# Reshaping a nanobody against a Staphylococcus agnetis tail fiber domain-containing protein

Target sequence: SQGIWTSSEKYKENIVEWNDNVLQKIKDTKLYEYDLISEKDTPNQRRHHGVIIERQTPKEWVVEDGVDQYEMTTWSLKAIQELLVNMELMDKRIKELEGLDNE

Starting nanobody, numbered sequentially like the target: QVQLVESGGGSVQAGGSLRLSCAASGVTSSNALLGWFRQAPGKQREFVAAILVSTGFPYYADSVKGRFTITRDNAKNTMYLQMDSLKPEDTAVYYCNAMMLVGGKKIPDYWGQGTQVTVSS

The two are predicted to dock like this:
Amino acid sequence: SQGIWTSSEKYKENIVEWNDNVLQKIKDTKLYEYDLISEKDTPNQRRHHGVIIERQTPKEWVVEDGVDQYEMTTWSLKAIQELLVNMELMDKRIKELEGLDNE
Amino acid sequence: QVQLVESGGGSVQAGGSLRLSCAASGVTSSNALLGWFRQAPGKQREFVAAILVSTGFPYYADSVKGRFTITRDNAKNTMYLQMDSLKPEDTAVYYCNAMMLVGGKKIPDYWGQGTQVTVSS
């Protein structure tokens, strides 16, 4: 129960395919390296990598003072899918320009 | 259903400018490559410019770099080709083109009917 978010359609309604473009928003997102204030002067102090909600972070990821990691993960998958399709489009265009379609 | 309708063609003196438009209905996906080709009489059709819908990243043939600019207005589903410093060798029929993934497997080409651009010296 705890920490398990439902993915079954039985908990969802008004389901449509996600057709929005996320690739440009991902490209515009800023990633930071930082120290956590809570780790200062502790033996576990280390550098971290992440987003800062006040600095070039998609609002769709923001929940209060934090981020929705499931949303971020889903956006990353969407971006990868968009990149793969872009590669297919460019591959086809290259083949057309080189005259290799019939081979 | 994909439909591409070009406009903005015409006649202009060398050194002049024209802006072509392509209204693209049925191109609803962020997963499209839009572009322009041209064909002069007696010559092969040649690539002019393209733009990836997902990123807005443009591509140009060497012969038009620095003179032509491709852009897209997402709100109007319209692609533009701004043609500056036109030369007589730019005279051709210009075709709007779209490629997109259909049904998860196929990438058909869609073409407009073309618009004539004539550059006189």

All structures and effects on binding are computer predictions, not measurements.

## What does Y59M+D109R do?

It makes a poorer predicted binder than the start, which remains the running best. The binder's Y59 rests on target M90, and its D109 forms salt bridges with target K92 and R93. Arginine would turn that attraction into repulsion, a plausible cost, though the variant has no reliable pose to confirm it.

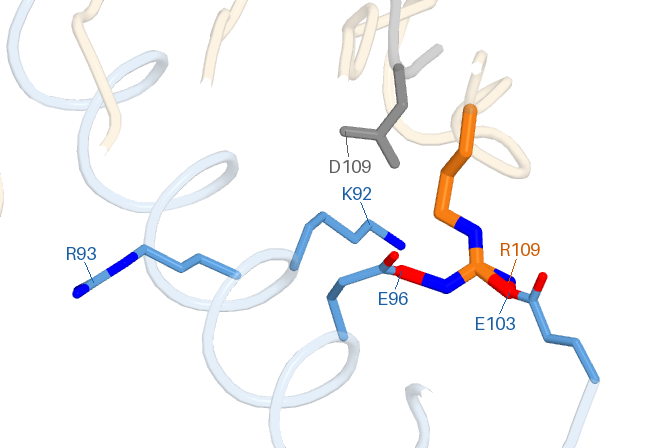
D109R near target K92, R93 and E96, with the old side chain gray, the new one orange and target residues blue. In every panel, a dashed line is a polar contact in that particular model; the text follows the consensus of the predictions, so the two can differ.

## How does N31K+A32I+Y59G fare?

The model finds it less likely to bind. In CDR1, N31 lies against target V85 and A32 only grazes target L89. Larger side chains might crowd that helix, while glycine removes the ring covering target M90. The variant's placement is uncertain, so these are inferences.

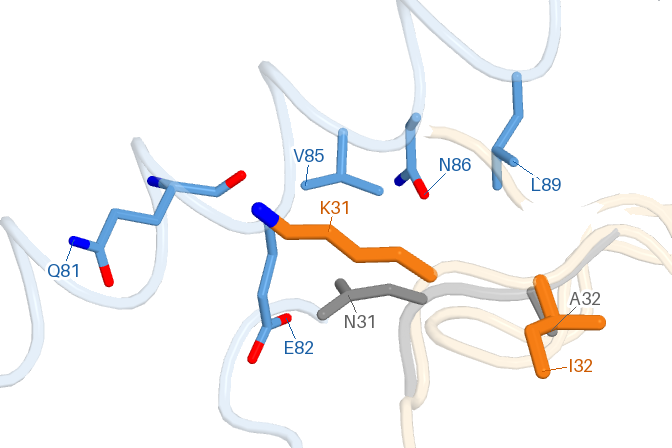
N31K and A32I overlaid on the earlier pose, near target V85 and L89.

## What comes of S30Y+I107S+D109S?

This is a poorer predicted binder, with no dependable pose. The binder's S30 hydrogen-bonds to target N21, and its I107 nestles against target E88, L89 and K92. The new serines give up nonpolar bulk at 107 and negative charge at 109, so CDR3 probably holds the helix less well.

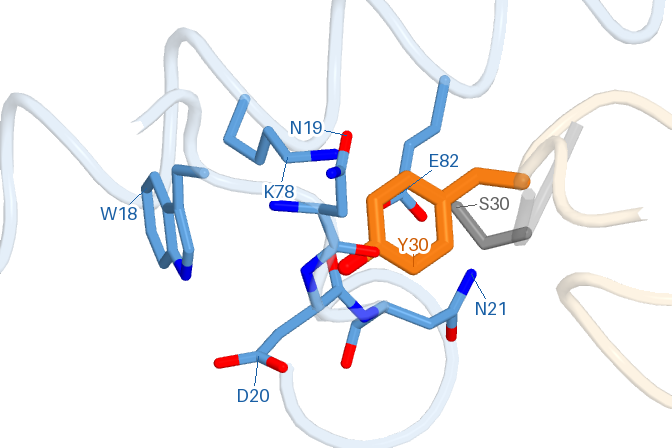
S30Y overlaid on the earlier pose, near target N21.

## What happens with S30N+L52F?

Predicted binding is about the same, so the running best stays. The binder's N30 still hydrogen-bonds to target N21, now through backbone. In CDR2, F52 extends beyond leucine's contact with target N86 to reach L89 and M90, but the binder's L33 loses M90, so the new coverage may be partly an exchange.

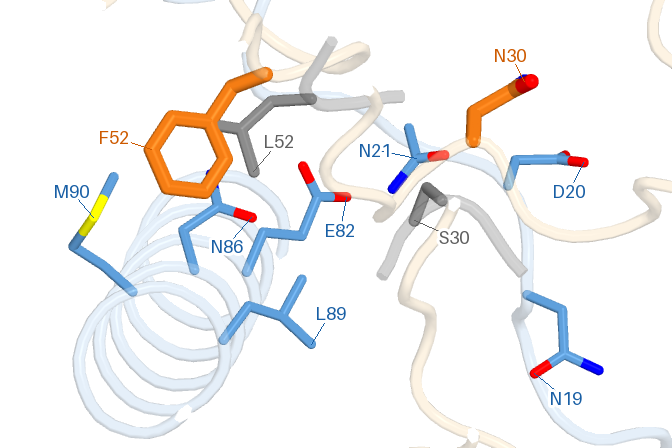
S30N and L52F beside target N21, N86, L89 and M90.

## Where does L33F+I107S lead?

It leaves the nanobody less likely to bind, by the model, and without a trustworthy pose. The binder's L33 sits against target L89, M90 and R93, where a rigid ring may not fit. Serine at 107 again removes a greasy side chain beside target L89, and either replacement could be responsible.

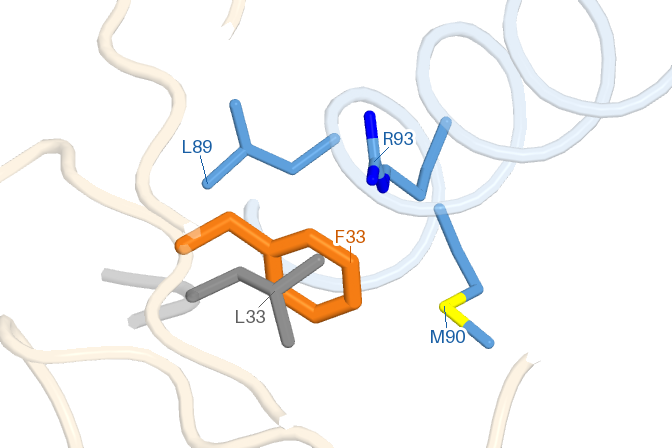
L33F near target L89, M90 and R93.

## How does L52D+T55V turn out?

A poorer predicted binder results. In CDR2, L52 leans on target N86 and T55 on target L23. Valine keeps threonine's shape, whereas aspartate brings a charge near nonpolar target L89, where shedding water would be costly. That makes aspartate the likelier cause, although no firm pose supports this.

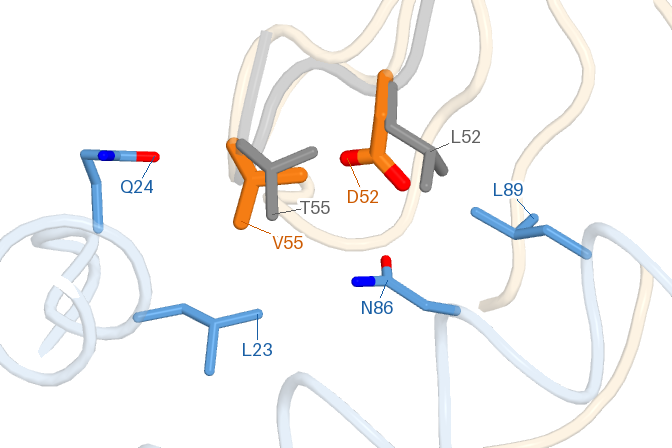
L52D and T55V overlaid on the earlier pose, near target L23, N86 and L89.

## What is the effect of Y59R+L101I+D109E?

By the model, this variant is less likely to bind. Two replacements are mild: isoleucine reshapes the binder's L101, which touches target V85, and glutamate keeps the charge facing target K92 and R93. Arginine, however, puts a charge where tyrosine met target M90. Without a settled pose, the cause stays open.

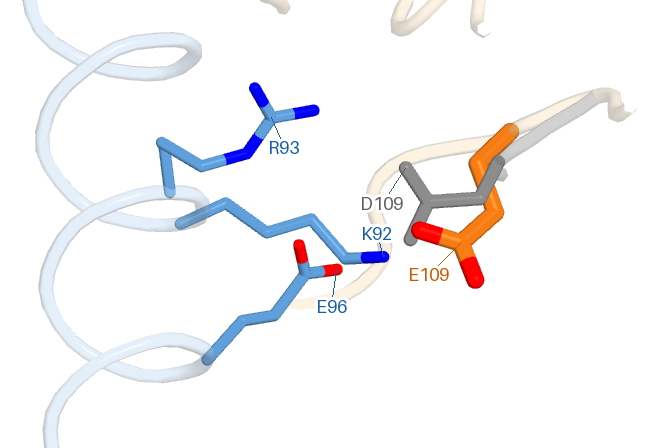
D109E overlaid on the earlier pose, near target K92, R93 and E96.

## What follows from N31T+L33N+Y59I?

The step yields a poorer predicted binder that the model cannot place with confidence. Threonine and isoleucine alter the side chains meeting target V85 and M90. Asparagine is near leucine in size but polar, so at binder position 33 it probably suits target L89 and M90 less well.

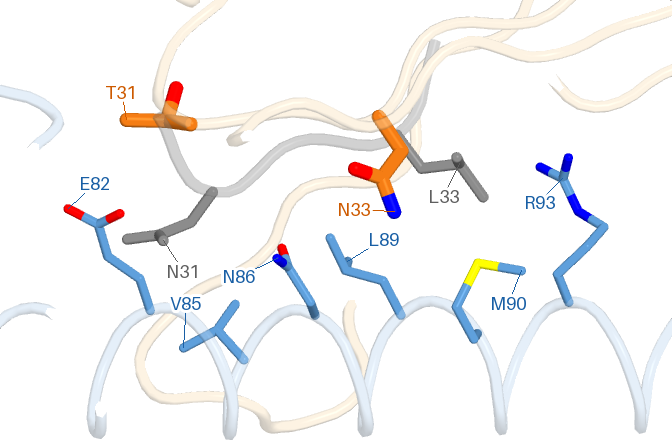
N31T and L33N overlaid on the earlier pose, near target V85, L89, M90 and R93.

## What does L33G+N97D+D109V bring?

Binding becomes less likely in the model, and the pose is unresolved. All three original side chains meet target R93: L33 by packing, N97 by a hydrogen bond and D109 by a salt bridge. Aspartate at 97 could attract that arginine, but apparently cannot offset the lost packing and charge.

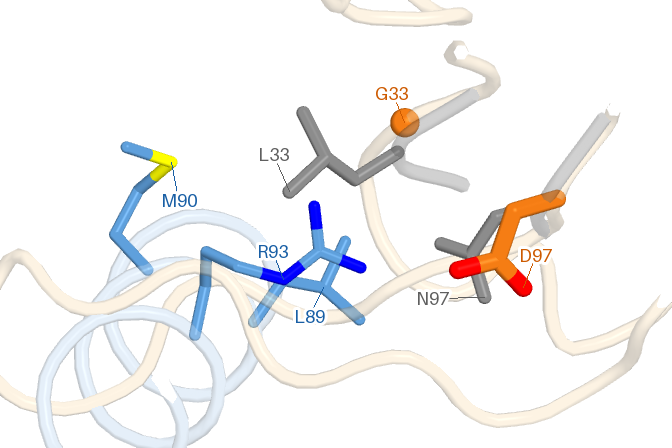
L33G and N97D overlaid on the earlier pose, near target L89, M90 and R93.

## How does L52F+S54N perform?

It is a better predicted binder and becomes the running best. The binder's F52 again spans target N86, L89 and M90, displacing its own L33 from M90, while N54 keeps serine's hydrogen bond to target N86. A broad ring plausibly suits this largely nonpolar patch. Yet L52F gave no gain alongside S30N, so its partner seems to matter, for reasons the contacts leave unclear.

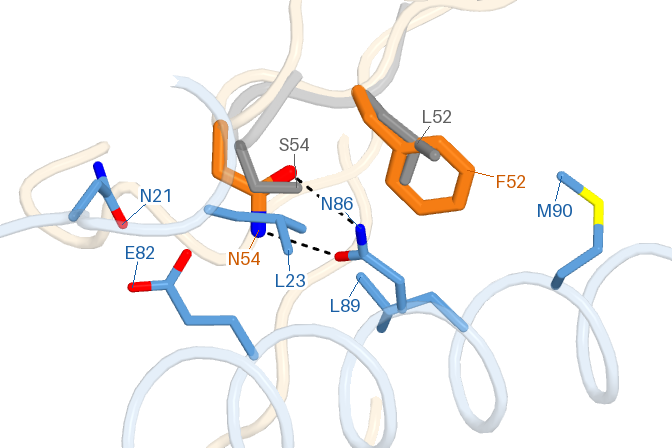
L52F and S54N beside target N86, L89 and M90.

## What happens with N31Q+M99E?

The model rates it far less likely to bind than the running best and finds no convincing pose. Glutamine lengthens the side chain facing target V85. The binder's M99 lies along target L89, K92 and R93; glutamate might seem suited to the two positive residues, but their long stems and the leucine probably prefer a nonpolar neighbor.

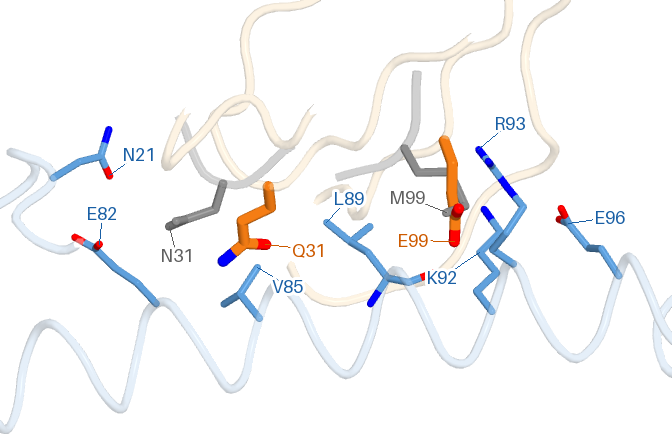
N31Q and M99E near target V85, L89, K92 and R93.

## What comes of Y59F+N97V+D109N?

This is a much poorer predicted binder. Phenylalanine keeps a ring for target M90, but valine lacks the amide through which the binder's N97 bonds to target R93, and asparagine cannot form D109's salt bridges. Weakening both polar links to R93 is a reasonable explanation, with no secure pose to check.

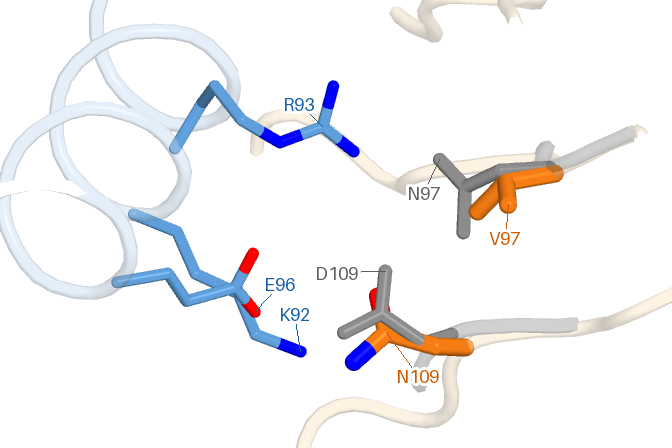
N97V and D109N overlaid on the earlier pose, near target K92, R93 and E96.

## How does F52G+N97R fare?

It is much less likely to bind, by the model, and its placement is doubtful. Glycine strips away the ring covering target N86, L89 and M90. Arginine swaps a hydrogen-bond partner of target R93 for a bulky like charge. Both could plausibly contribute.

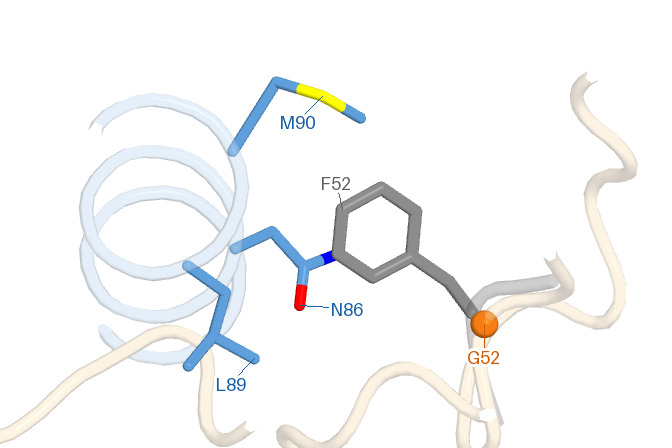
F52G overlaid on the earlier pose, near target N86, L89 and M90.

## What does T55V+G56D+F57L do?

These CDR2 replacements give a better predicted binder, the new running best. Where T55 touched target L23, V55 also reaches Q24 and K27. Binder positions 56 and 57 had no consistent contact; now D56 makes a backbone hydrogen bond with target Q24, and L57 rests on target K27. The binder's N54 also gains a hydrogen bond to target E82. The wider footprint probably helps, though no single replacement can take credit.

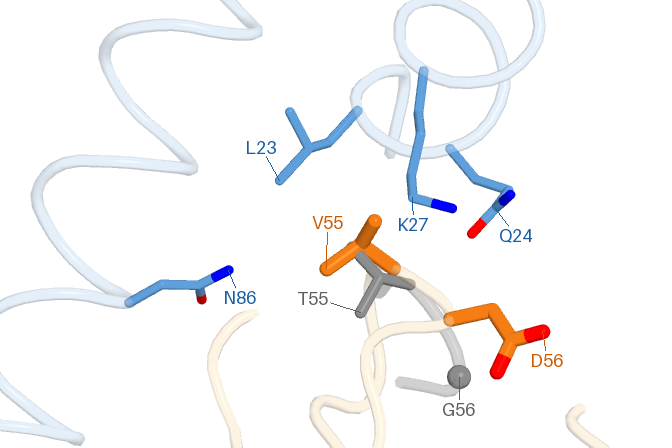
T55V and G56D beside target L23, Q24 and K27.

## Where does D56F+I107F lead?

The variant is about as likely to bind, by the model, and is not kept. The binder's F56 retains the backbone hydrogen bond with target Q24 and adds one with K27, suggesting that aspartate's charge is dispensable. Its F107 covers target E88, L89 and K92 as isoleucine did, but loses the backbone bond with K92. These effects may cancel.

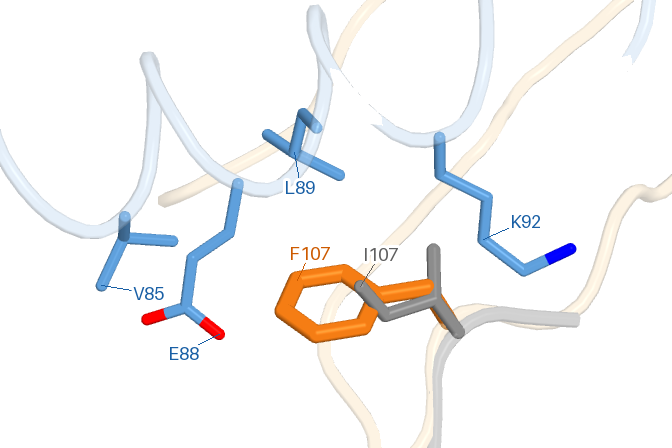
I107F beside target E88, L89 and K92.

## How does F52T+Y59F+I107N turn out?

The outcome is a far poorer predicted binder. The binder's T52 touches target N86 but no longer L89 or M90, and its N107 has no lasting contact. F59 still meets target M90, while D56 loses its bond with target Q24. The binder's L101 picks up target E88 and L89, but apparently cannot make up for losing two large nonpolar side chains.

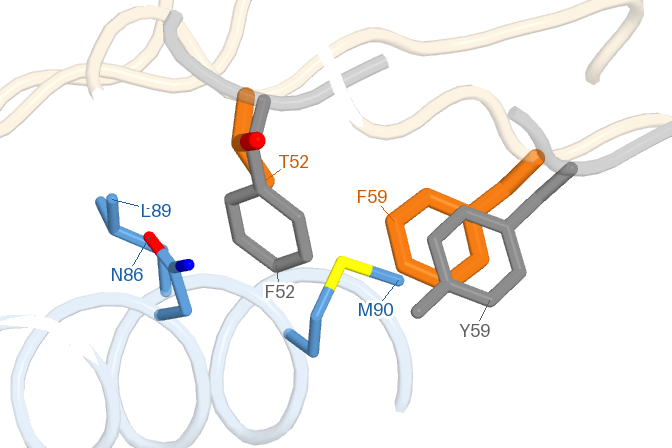
F52T and Y59F beside target N86, L89 and M90.

## What is the effect of S30G+Y59K?

The nanobody becomes less likely to bind, by the model. Glycine loses serine's hydrogen bond to target N21 and merely brushes N21 and V85. Lysine fails to keep tyrosine's contact with target M90, perhaps because its charged tip prefers water. Either loss could explain the decline.

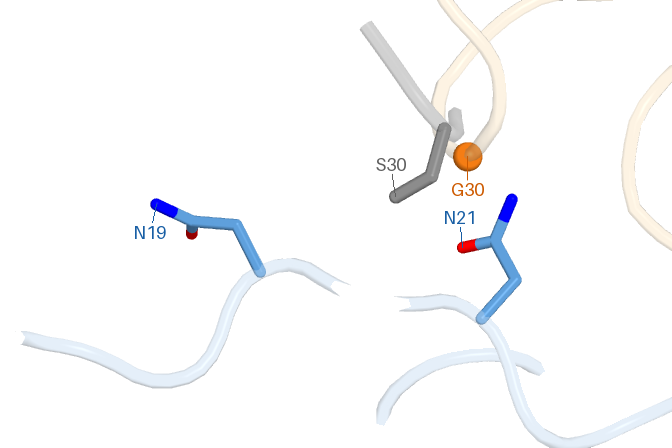
S30G near target N19 and N21.

## What does M99L+G104P bring?

It makes a better predicted binder and takes over as the running best. The binder's L99 stays against target K92 and R93 but leaves L89, and P104, like the glycine before it, makes no regular contact. Its L101 gains target E88, while its N54 loses target N21 and E82. These contacts do not explain the gain; proline may stiffen CDR3 in a useful shape.

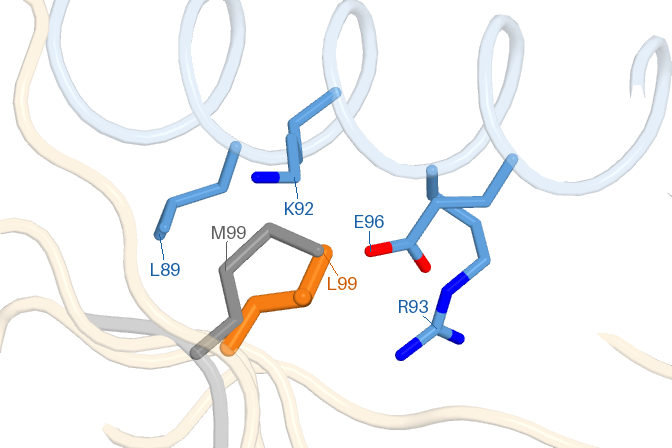
M99L near target L89, K92 and R93.

## What does this target want from a binder?

The overall best carries L52F+S54N+T55V+G56D+F57L+M99L+G104P. It is a far better predicted binder than the start, with a moderately confident interface.

Final sequence: QVQLVESGGGSVQAGGSLRLSCAASGVTSSNALLGWFRQAPGKQREFVAAIFVNVDLPYYADSVKGRFTITRDNAKNTMYLQMDSLKPEDTAVYYCNALMLVGPKKIPDYWGQGTQVTVSS

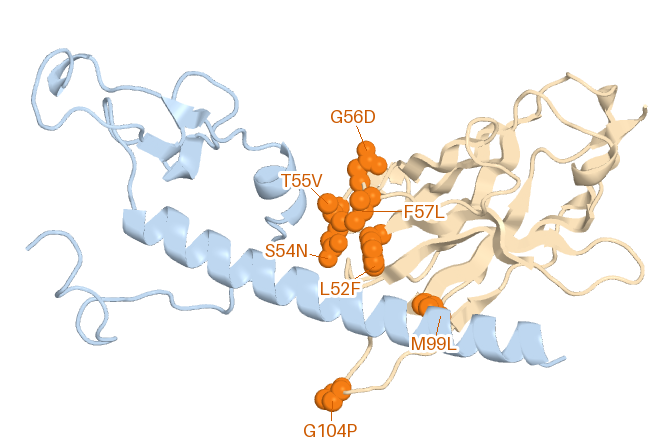
The final complex, with the target pale blue, the binder pale orange and changed side chains as orange spheres.

The predictions favor nonpolar cover along the target helix from V85 to L97. The binder supplies it with leucines at 33, 99 and 101, aromatic rings at 37, 52 and 59, and a large hydrophobic residue at 107. They also favor extending CDR2 onto target L23, Q24 and K27, through V55 and backbone hydrogen bonds at 56.

Small polar side chains suit the hydrogen-bonding sites: binder S30 with target N21, N54 with target N86, and N97 with target R93. Keeping the binder's D109 looks prudent, since every step replacing it fares worse, although its salt bridges are not evident in the final model.

The predictions argue against putting charged or small polar residues in the nonpolar positions, cutting them back to glycine, or facing target K92 and R93 with positive charge. Every step combines replacements, so these preferences are inferred from patterns and remain unproven for any single position.